Side-chain changes in a nanobody designed against a betaproteobacterial oxidoreductase

The starting design is a 126-residue nanobody (VHH) that sits against an oxidoreductase from Betaproteobacteria, mainly through its CDR2 and CDR3 loops. Every structure and outcome here is computed, and none rests on a binding measurement.

Target sequence, possibly one domain of the enzyme: MPELTPDNLIRYGRLQADASRRYEPAETDDPASGPPDEPDWVVSLSIWLKARDTLRTRRHPVAILLEPDAEPSDLLENGSRTIDATGIAFIAVNFPTYTDGRGYSIAQILRTHYGWRGELRAVGDVLIDTIHYQARCGFDSFAVKPGHDPVKALHALKTFSHHYQQGYMKPVEPELAGA

Starting design: EVQLVESGGGLVQPGGSLRLSCAASGRTFDIILMAWYRQAPGKGRELVAGIFGFSFTKYADSVKGRFTISRDNAKNTLYLQMNSLRPEDTAVYYCAAAFELSPSSNIYAEEAFDYWGQGTLVTVSS

In silico complex, binder last:
């Protein structure tokens, strides 16, 4: 029997389950095929860049995961200065350790330079002490690391978020997100 | 517009203990990262210990288990408790602070810190 997933995703000021799944094709797969057309799939940036024309036509949009060495300008298309959000459920940025600072900069660039107005999710080393600085950098959802208390993380975020809410847009809850 | 003042250095015998303090003044509420660095004679400055926020600590391998960094937010003071001191711990110890994290793979890179104290000398005499 599958066990219930604990509520470790902070989104819209609330704890909820993180149903997202990472798409990792086998070496023999065509990575441009993408994951099954189901909700909650997360693809790498490289897969998005290869397959985005197909992925955008899916019934269920995908999320894009950026590693710390990602170049966020790769999301820009056709000479645009802003990211085309069509078919993108959210952008996630991985923090492999809290000591890697590149993800904070990626978030700021996405928000301030490339006009990303969708959900921006911190994943990986998302901890009670990192979450308020991640919010300051433009993150608005947070997958709290397994083994850490997401209720304490939410409380810490609420304590500091009023101090740091100025200057960044918050995501609009999608009208269709009830699926 | 943050000032950092170290104290607590001195001469100590091997195996002894010292507690360094770093008093922060000025606009201290937004400090996200603090660290102790040290510079031994003839060497570059190296990270000894760092603290992210109030609880996430990192230590150089050479001091793990012997040194403890802590931060008292009410007093705006960073501490380094140094136990089991060795002659190779002899150095000038510097307190450092940052408001923003470096966009590098290592937030404790020396370049990340905008504010530094003047240093306090620790001598471990054999």

Numbering runs sequentially along each chain and follows no antibody scheme. In CDR2, binder Phe52 and Phe56 lie against target Tyr98 and the stretch around Asp129, while binder Ser55 and Thr57 hydrogen-bond to Asp129 and Tyr98, respectively. In CDR3, binder Leu101 meets target Tyr104 and Tyr133, binder Ser104 and Ile107 bond to the target backbone at Gly101 and Thr99, and binder Tyr108 rests on Thr99. CDR1 reaches target Tyr133 through Ile32.

The first variant changes binder Phe52 to Arg and Ser55 to Asn, and is predicted to destabilize the complex. Phe52 covers target Tyr98, Asp129 and Thr130, and Ser55 bonds to Asp129. The variant cannot be placed reliably on the target, so its new contacts are unknown, and either change could be responsible.

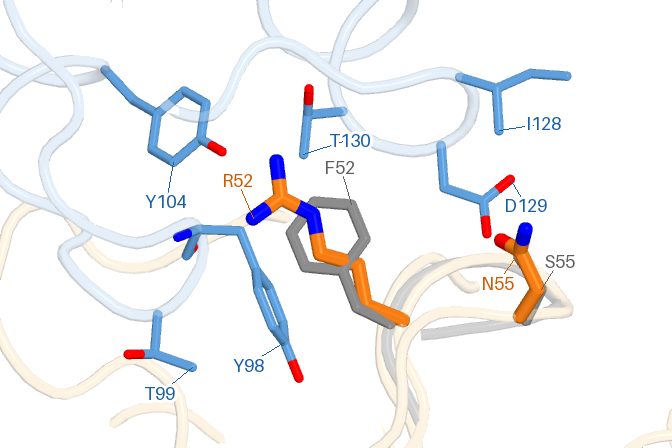
Phe52 to Arg and Ser55 to Asn are overlaid on the earlier pose, with old side chains gray, new ones orange, and target residues including Tyr98, Asp129 and Thr130 blue. Each close-up shows one of several predicted models, with close polar atoms joined by dashes; the description keeps to bonds found in a majority of the models.

Changing binder Ile107 to Thr is also predicted to destabilize the complex. Isoleucine presses against target Tyr98 and Thr99 beside its backbone bond to Thr99. The position of threonine is uncertain, but a smaller, more polar side chain probably supplies less of that packing.

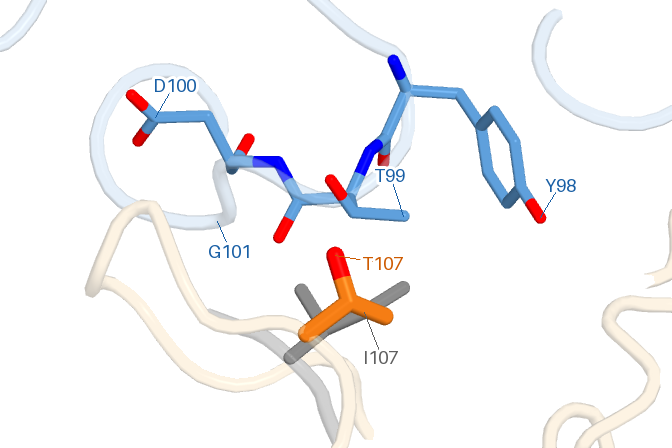
Ile107 to Thr is overlaid on the earlier pose beside target Tyr98, Thr99 and Asp100.

With binder Tyr108 changed to Gly, the predicted complex is less stable than the start. Glycine removes the ring that rests on target Thr99 and makes the backbone more flexible. Either effect could matter, though no dependable structure of the variant separates them.

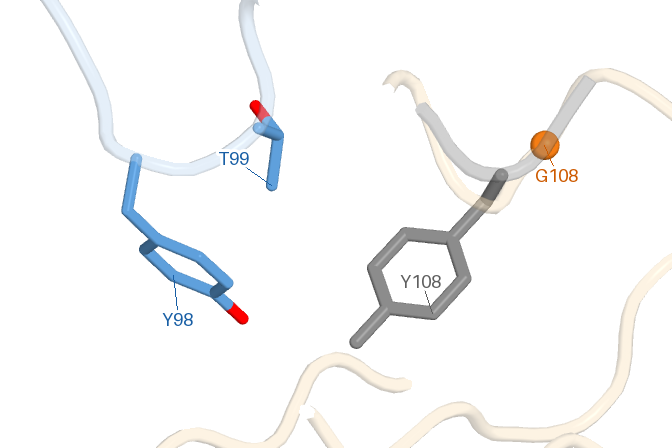
Tyr108 to Gly is shown on the earlier pose with target Tyr98 and Thr99.

Binder Ile32 to Gln and Tyr108 to Phe together are predicted to destabilize the complex. The first puts a polar amide where isoleucine touches target Tyr133, and the second removes the hydroxyl from the ring on target Thr99. The new arrangement is unresolved, and the loss cannot be assigned to one change.

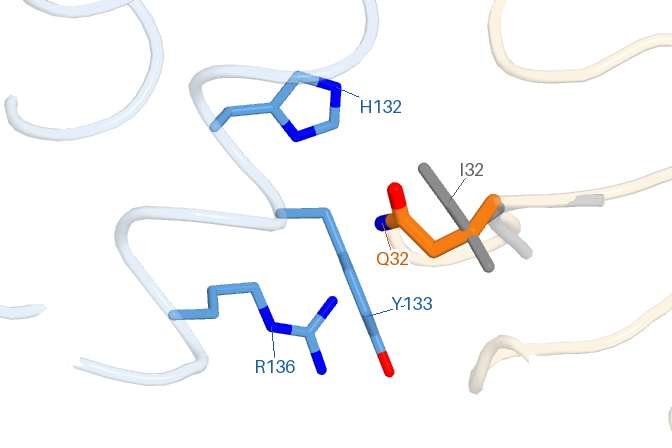
Ile32 to Gln is shown near target His132, Tyr133 and Arg136.

A variant combining binder Phe52 to Gly with Pro103 to Thr gives a less stable predicted complex. Pro103 only grazes target Gly101, Arg102 and Ser105, whereas Phe52 lies against target Tyr98, Asp129 and Thr130. Losing the phenyl ring is a plausible cause, but the changes come together and yield no trustworthy pose.

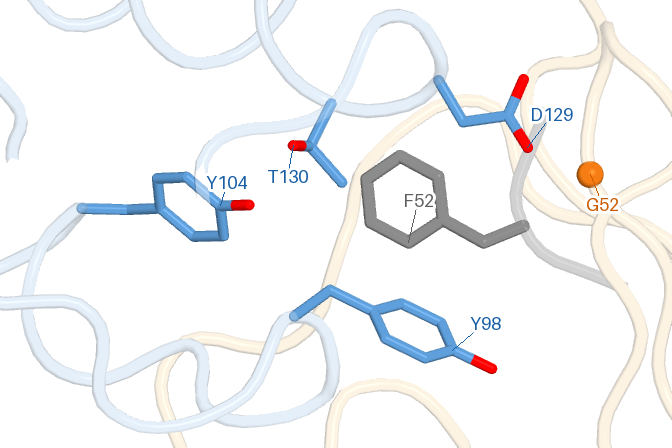
Phe52 to Gly is shown among target Tyr98, Tyr104, Asp129 and Thr130.

Changing binder Pro103 to Gln is predicted to stabilize the complex, and this variant becomes the best design so far. Where proline makes only glancing contact, glutamine lies against target Ser105 and hydrogen-bonds to target Gln108. Its length and terminal amide appear to suit this polar face of the helix. Nearby, binder Ser104 gains a backbone bond with target Arg102, and binder Ser105 settles against the same arginine. These gains seem to outweigh the loss of binder Ile32's contact with target Tyr133 and binder Ser55's backbone bond to target Asp129.

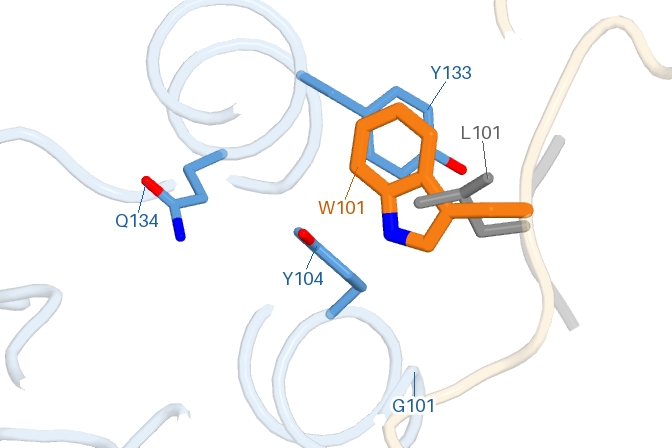
Leu101 to Trp is overlaid on the earlier pose near target Tyr104 and Tyr133.



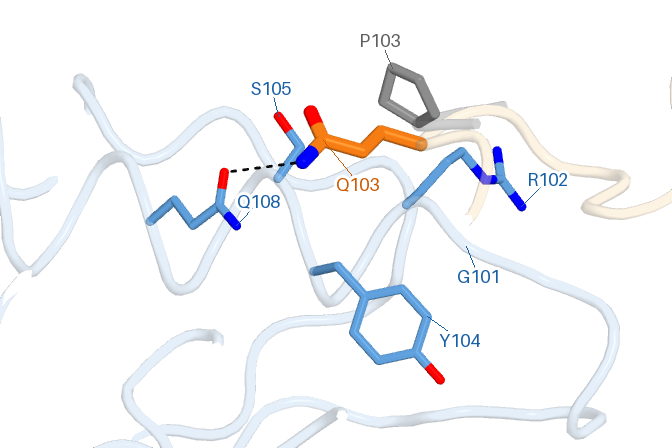
Pro103 to Gln is shown with target Arg102, Ser105 and Gln108.

One variant precedes the adoption of Gln103 and is compared with the starting design: binder Leu101 to Trp, which is predicted to destabilize the complex and is not kept. Leucine fits against target Tyr104 and Tyr133 and makes a backbone hydrogen bond to Tyr133. The indole may be too bulky for this spot, although its placement is uncertain.

With Gln103 carried forward, binder Ile107 to Tyr is predicted to destabilize the complex greatly. No reliable pose shows what replaces the isoleucine's contacts with target Tyr98 and Thr99. Since the smaller threonine also fares poorly, the site seems to need a particular nonpolar shape, and a large ring may crowd the backbone pairing with Thr99.

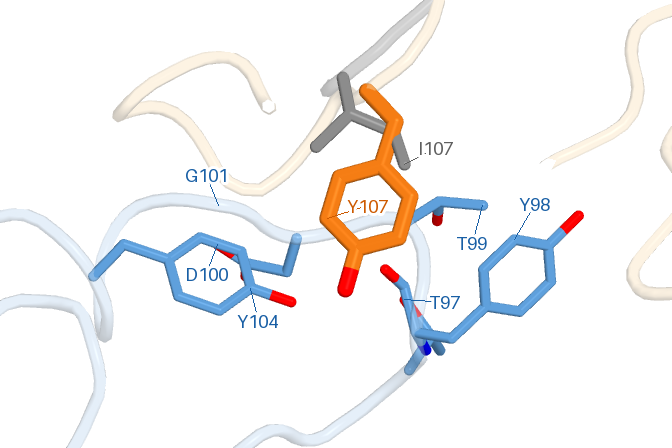
Ile107 to Tyr is overlaid on the earlier pose beside target Tyr98, Thr99 and Tyr104.

Changing binder Phe52 to Leu leaves predicted stability about the same, and the change is not kept. Leucine retains contact with target Tyr98 and Thr130 but loses Asp129, while binder Ile32 regains target Tyr133. An aliphatic side chain can apparently do much of the ring's work here.

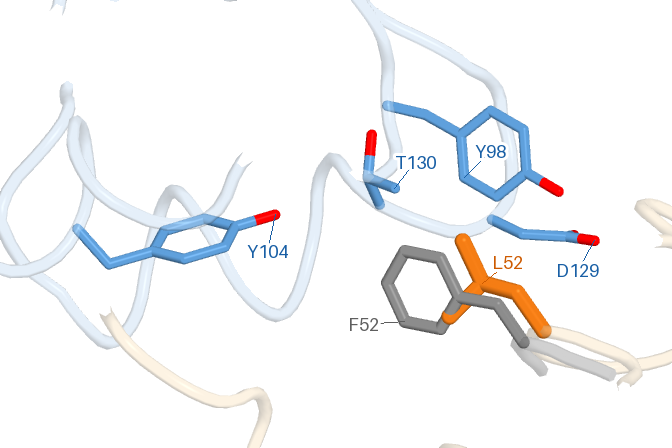
Phe52 to Leu is shown among target Tyr98, Tyr104, Asp129 and Thr130.

The predicted complex is destabilized when binder Phe56 changes to Asn. Phenylalanine spans target Tyr98, Leu127 and Asp129. Asparagine may give up that packing without forming well-aligned hydrogen bonds in return, but the variant's structure is too uncertain to show this.

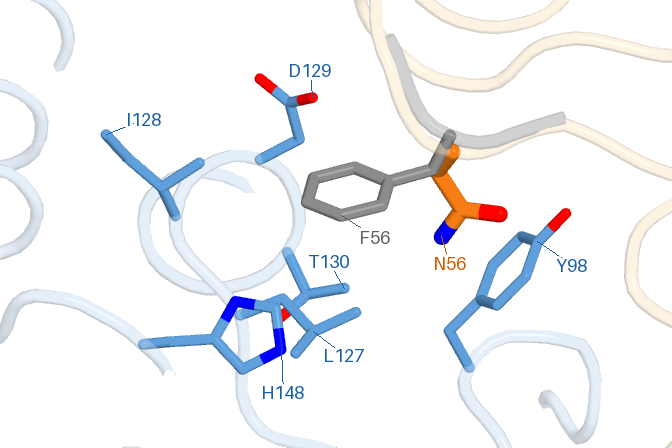
Phe56 to Asn is shown on the earlier pose near target Tyr98, Leu127 and Asp129.

Binder Phe56 to Ser and Leu101 to Met together are predicted to stabilize the complex greatly, and both pass into the best design so far. Serine gives up target Leu127 but stays against Tyr98 and Asp129, adding backbone hydrogen bonds to both and a side-chain bond to Asp129. Binder Phe54 also gains a backbone bond to that aspartate. Methionine repeats leucine's contacts with target Tyr104 and Tyr133. The new bonds cluster in CDR2, where a small hydroxyl side chain may let the loop approach the carboxylate, but this variant alone cannot divide the credit.

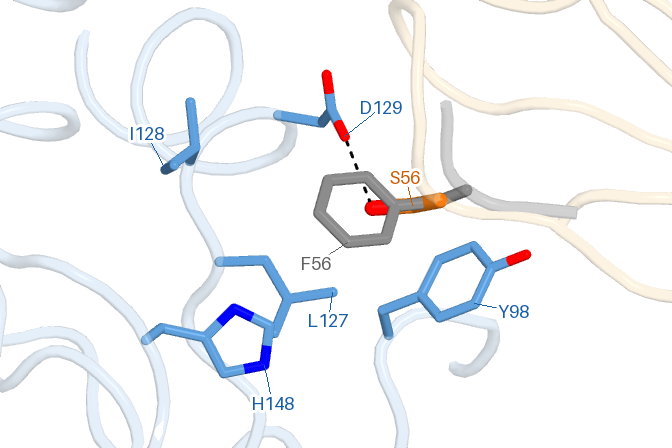
Phe56 to Ser is shown with target Tyr98, Leu127 and Asp129.

A large predicted destabilization follows the change of binder Tyr108 to His. In the best design so far, this tyrosine lies against target Tyr98 and Thr99 and hydrogen-bonds to Tyr98. Histidine cannot be positioned with confidence, but its shorter, more polar ring probably cannot provide both the surface and the reach.

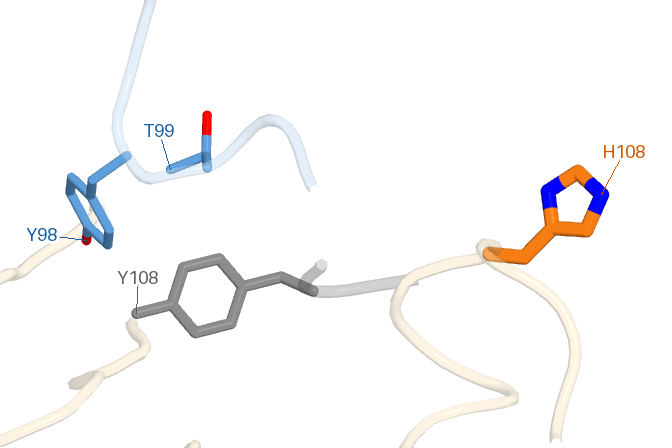
Tyr108 to His is overlaid on the earlier pose beside target Tyr98 and Thr99.

Binder Ser105 to Pro is predicted to be roughly neutral, and serine stays. Proline touches target Arg102 just as serine does. Binder Ser104 loses its backbone bond with Arg102, and binder Phe29 loses a contact with target His163, which suggests that these interactions are minor or that proline's rigidity offsets their loss.

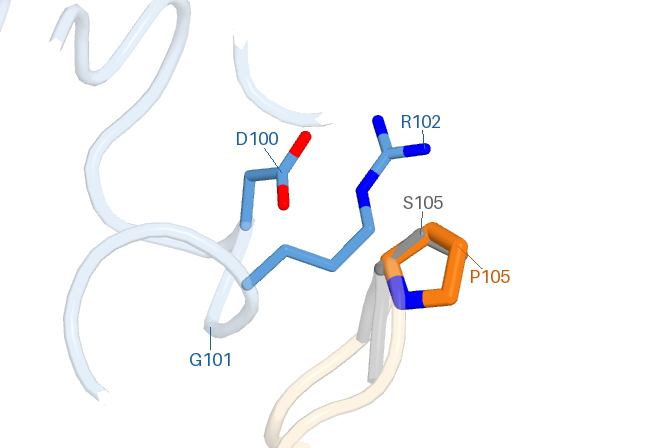
Binder Ser105 to Pro is shown next to target Asp100, Gly101 and Arg102.

Binder Phe52 to Leu, now made alongside Ser56 and Met101, is predicted to stabilize the complex and is carried forward. This time leucine reaches target Tyr98, Asp129 and Thr130, the same residues as phenylalanine, so the contacts do not explain the gain. Because the change is neutral in the earlier setting, its value appears to depend on its surroundings, perhaps on how CDR2 sits with serine at position 56.

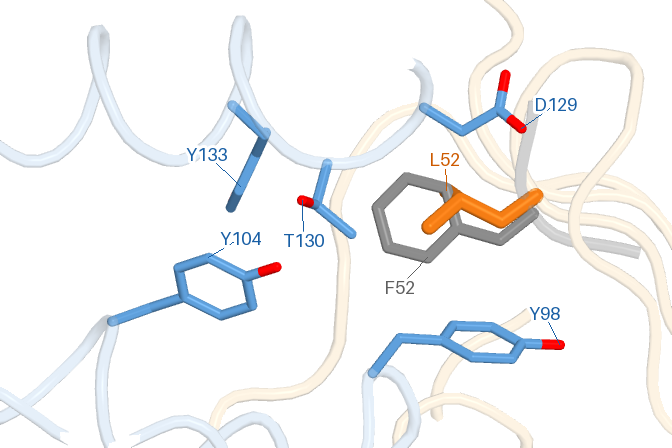
Phe52 to Leu is shown with target Tyr98, Asp129, Thr130 and Tyr133.

Changing binder Ile107 to Pro is predicted to destabilize the complex severely. Isoleucine combines packing against target Tyr98 and Thr99 with a backbone-to-backbone bond to Thr99. Proline has no amide hydrogen and restricts the loop's shape, so it could disrupt both, although the variant has no settled pose to confirm it.

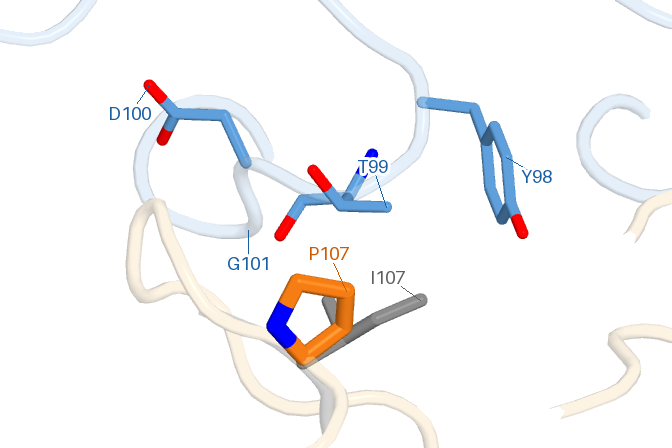
Ile107 to Pro is overlaid on the earlier pose near target Tyr98, Thr99 and Gly101.

Changing binder Met101 back to Leu is predicted to stabilize the complex, and the change is kept. Both side chains meet target Tyr104 and Tyr133, but leucine restores a backbone hydrogen bond to Tyr133 that methionine no longer makes at this stage. The result suggests that Ser56 drives the earlier paired gain, with the caveat that position 52 has changed in between.

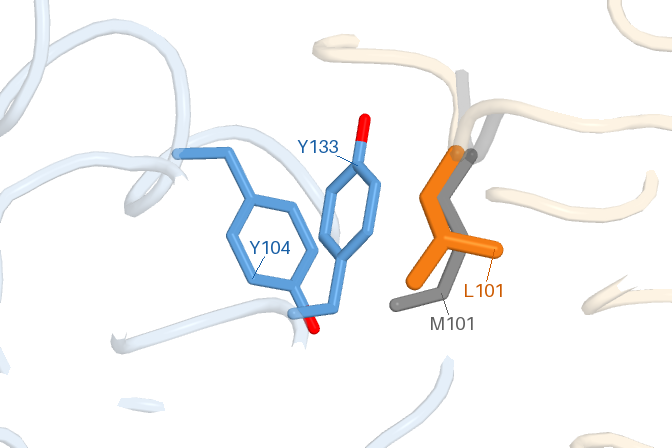
Met101 to Leu is shown against target Tyr104 and Tyr133.

That variant is the best design overall: EVQLVESGGGLVQPGGSLRLSCAASGRTFDIILMAWYRQAPGKGRELVAGILGFSSTKYADSVKGRFTISRDNAKNTLYLQMNSLRPEDTAVYYCAAAFELSQSSNIYAEEAFDYWGQGTLVTVSS

It differs from the start by Phe52 to Leu, Phe56 to Ser and Pro103 to Gln. Its complex is predicted to be far more stable than the starting one, and its interface is modelled with confidence.

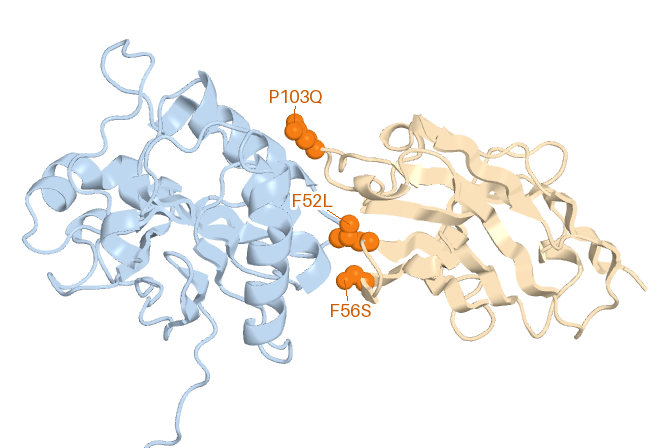
The whole final complex is shown with the target pale blue, the binder pale orange, and the side chains that differ from the start as orange spheres.

The predictions favor a binder that combines close nonpolar packing against the target's tyrosines with hydrogen bonds to its loop backbone and polar side chains. In CDR2, they favor leucine at position 52 together with serine at 56, so that binder Phe54, Ser55 and Ser56 bond to target Asp129 while binder Ser56, Thr57 and Lys58 make backbone bonds to target Tyr98. In CDR3, they favor leucine at 101 against target Tyr104 and Tyr133, glutamine at 103 reaching target Gln108, and Ile107 and Tyr108 over target Tyr98 and Thr99. Binder position 105 tolerates proline. The predictions disfavor threonine, tyrosine or proline at binder position 107, glycine or histidine at 108, tryptophan or methionine in place of Leu101, and asparagine at 56, where polarity alone does not appear to be enough.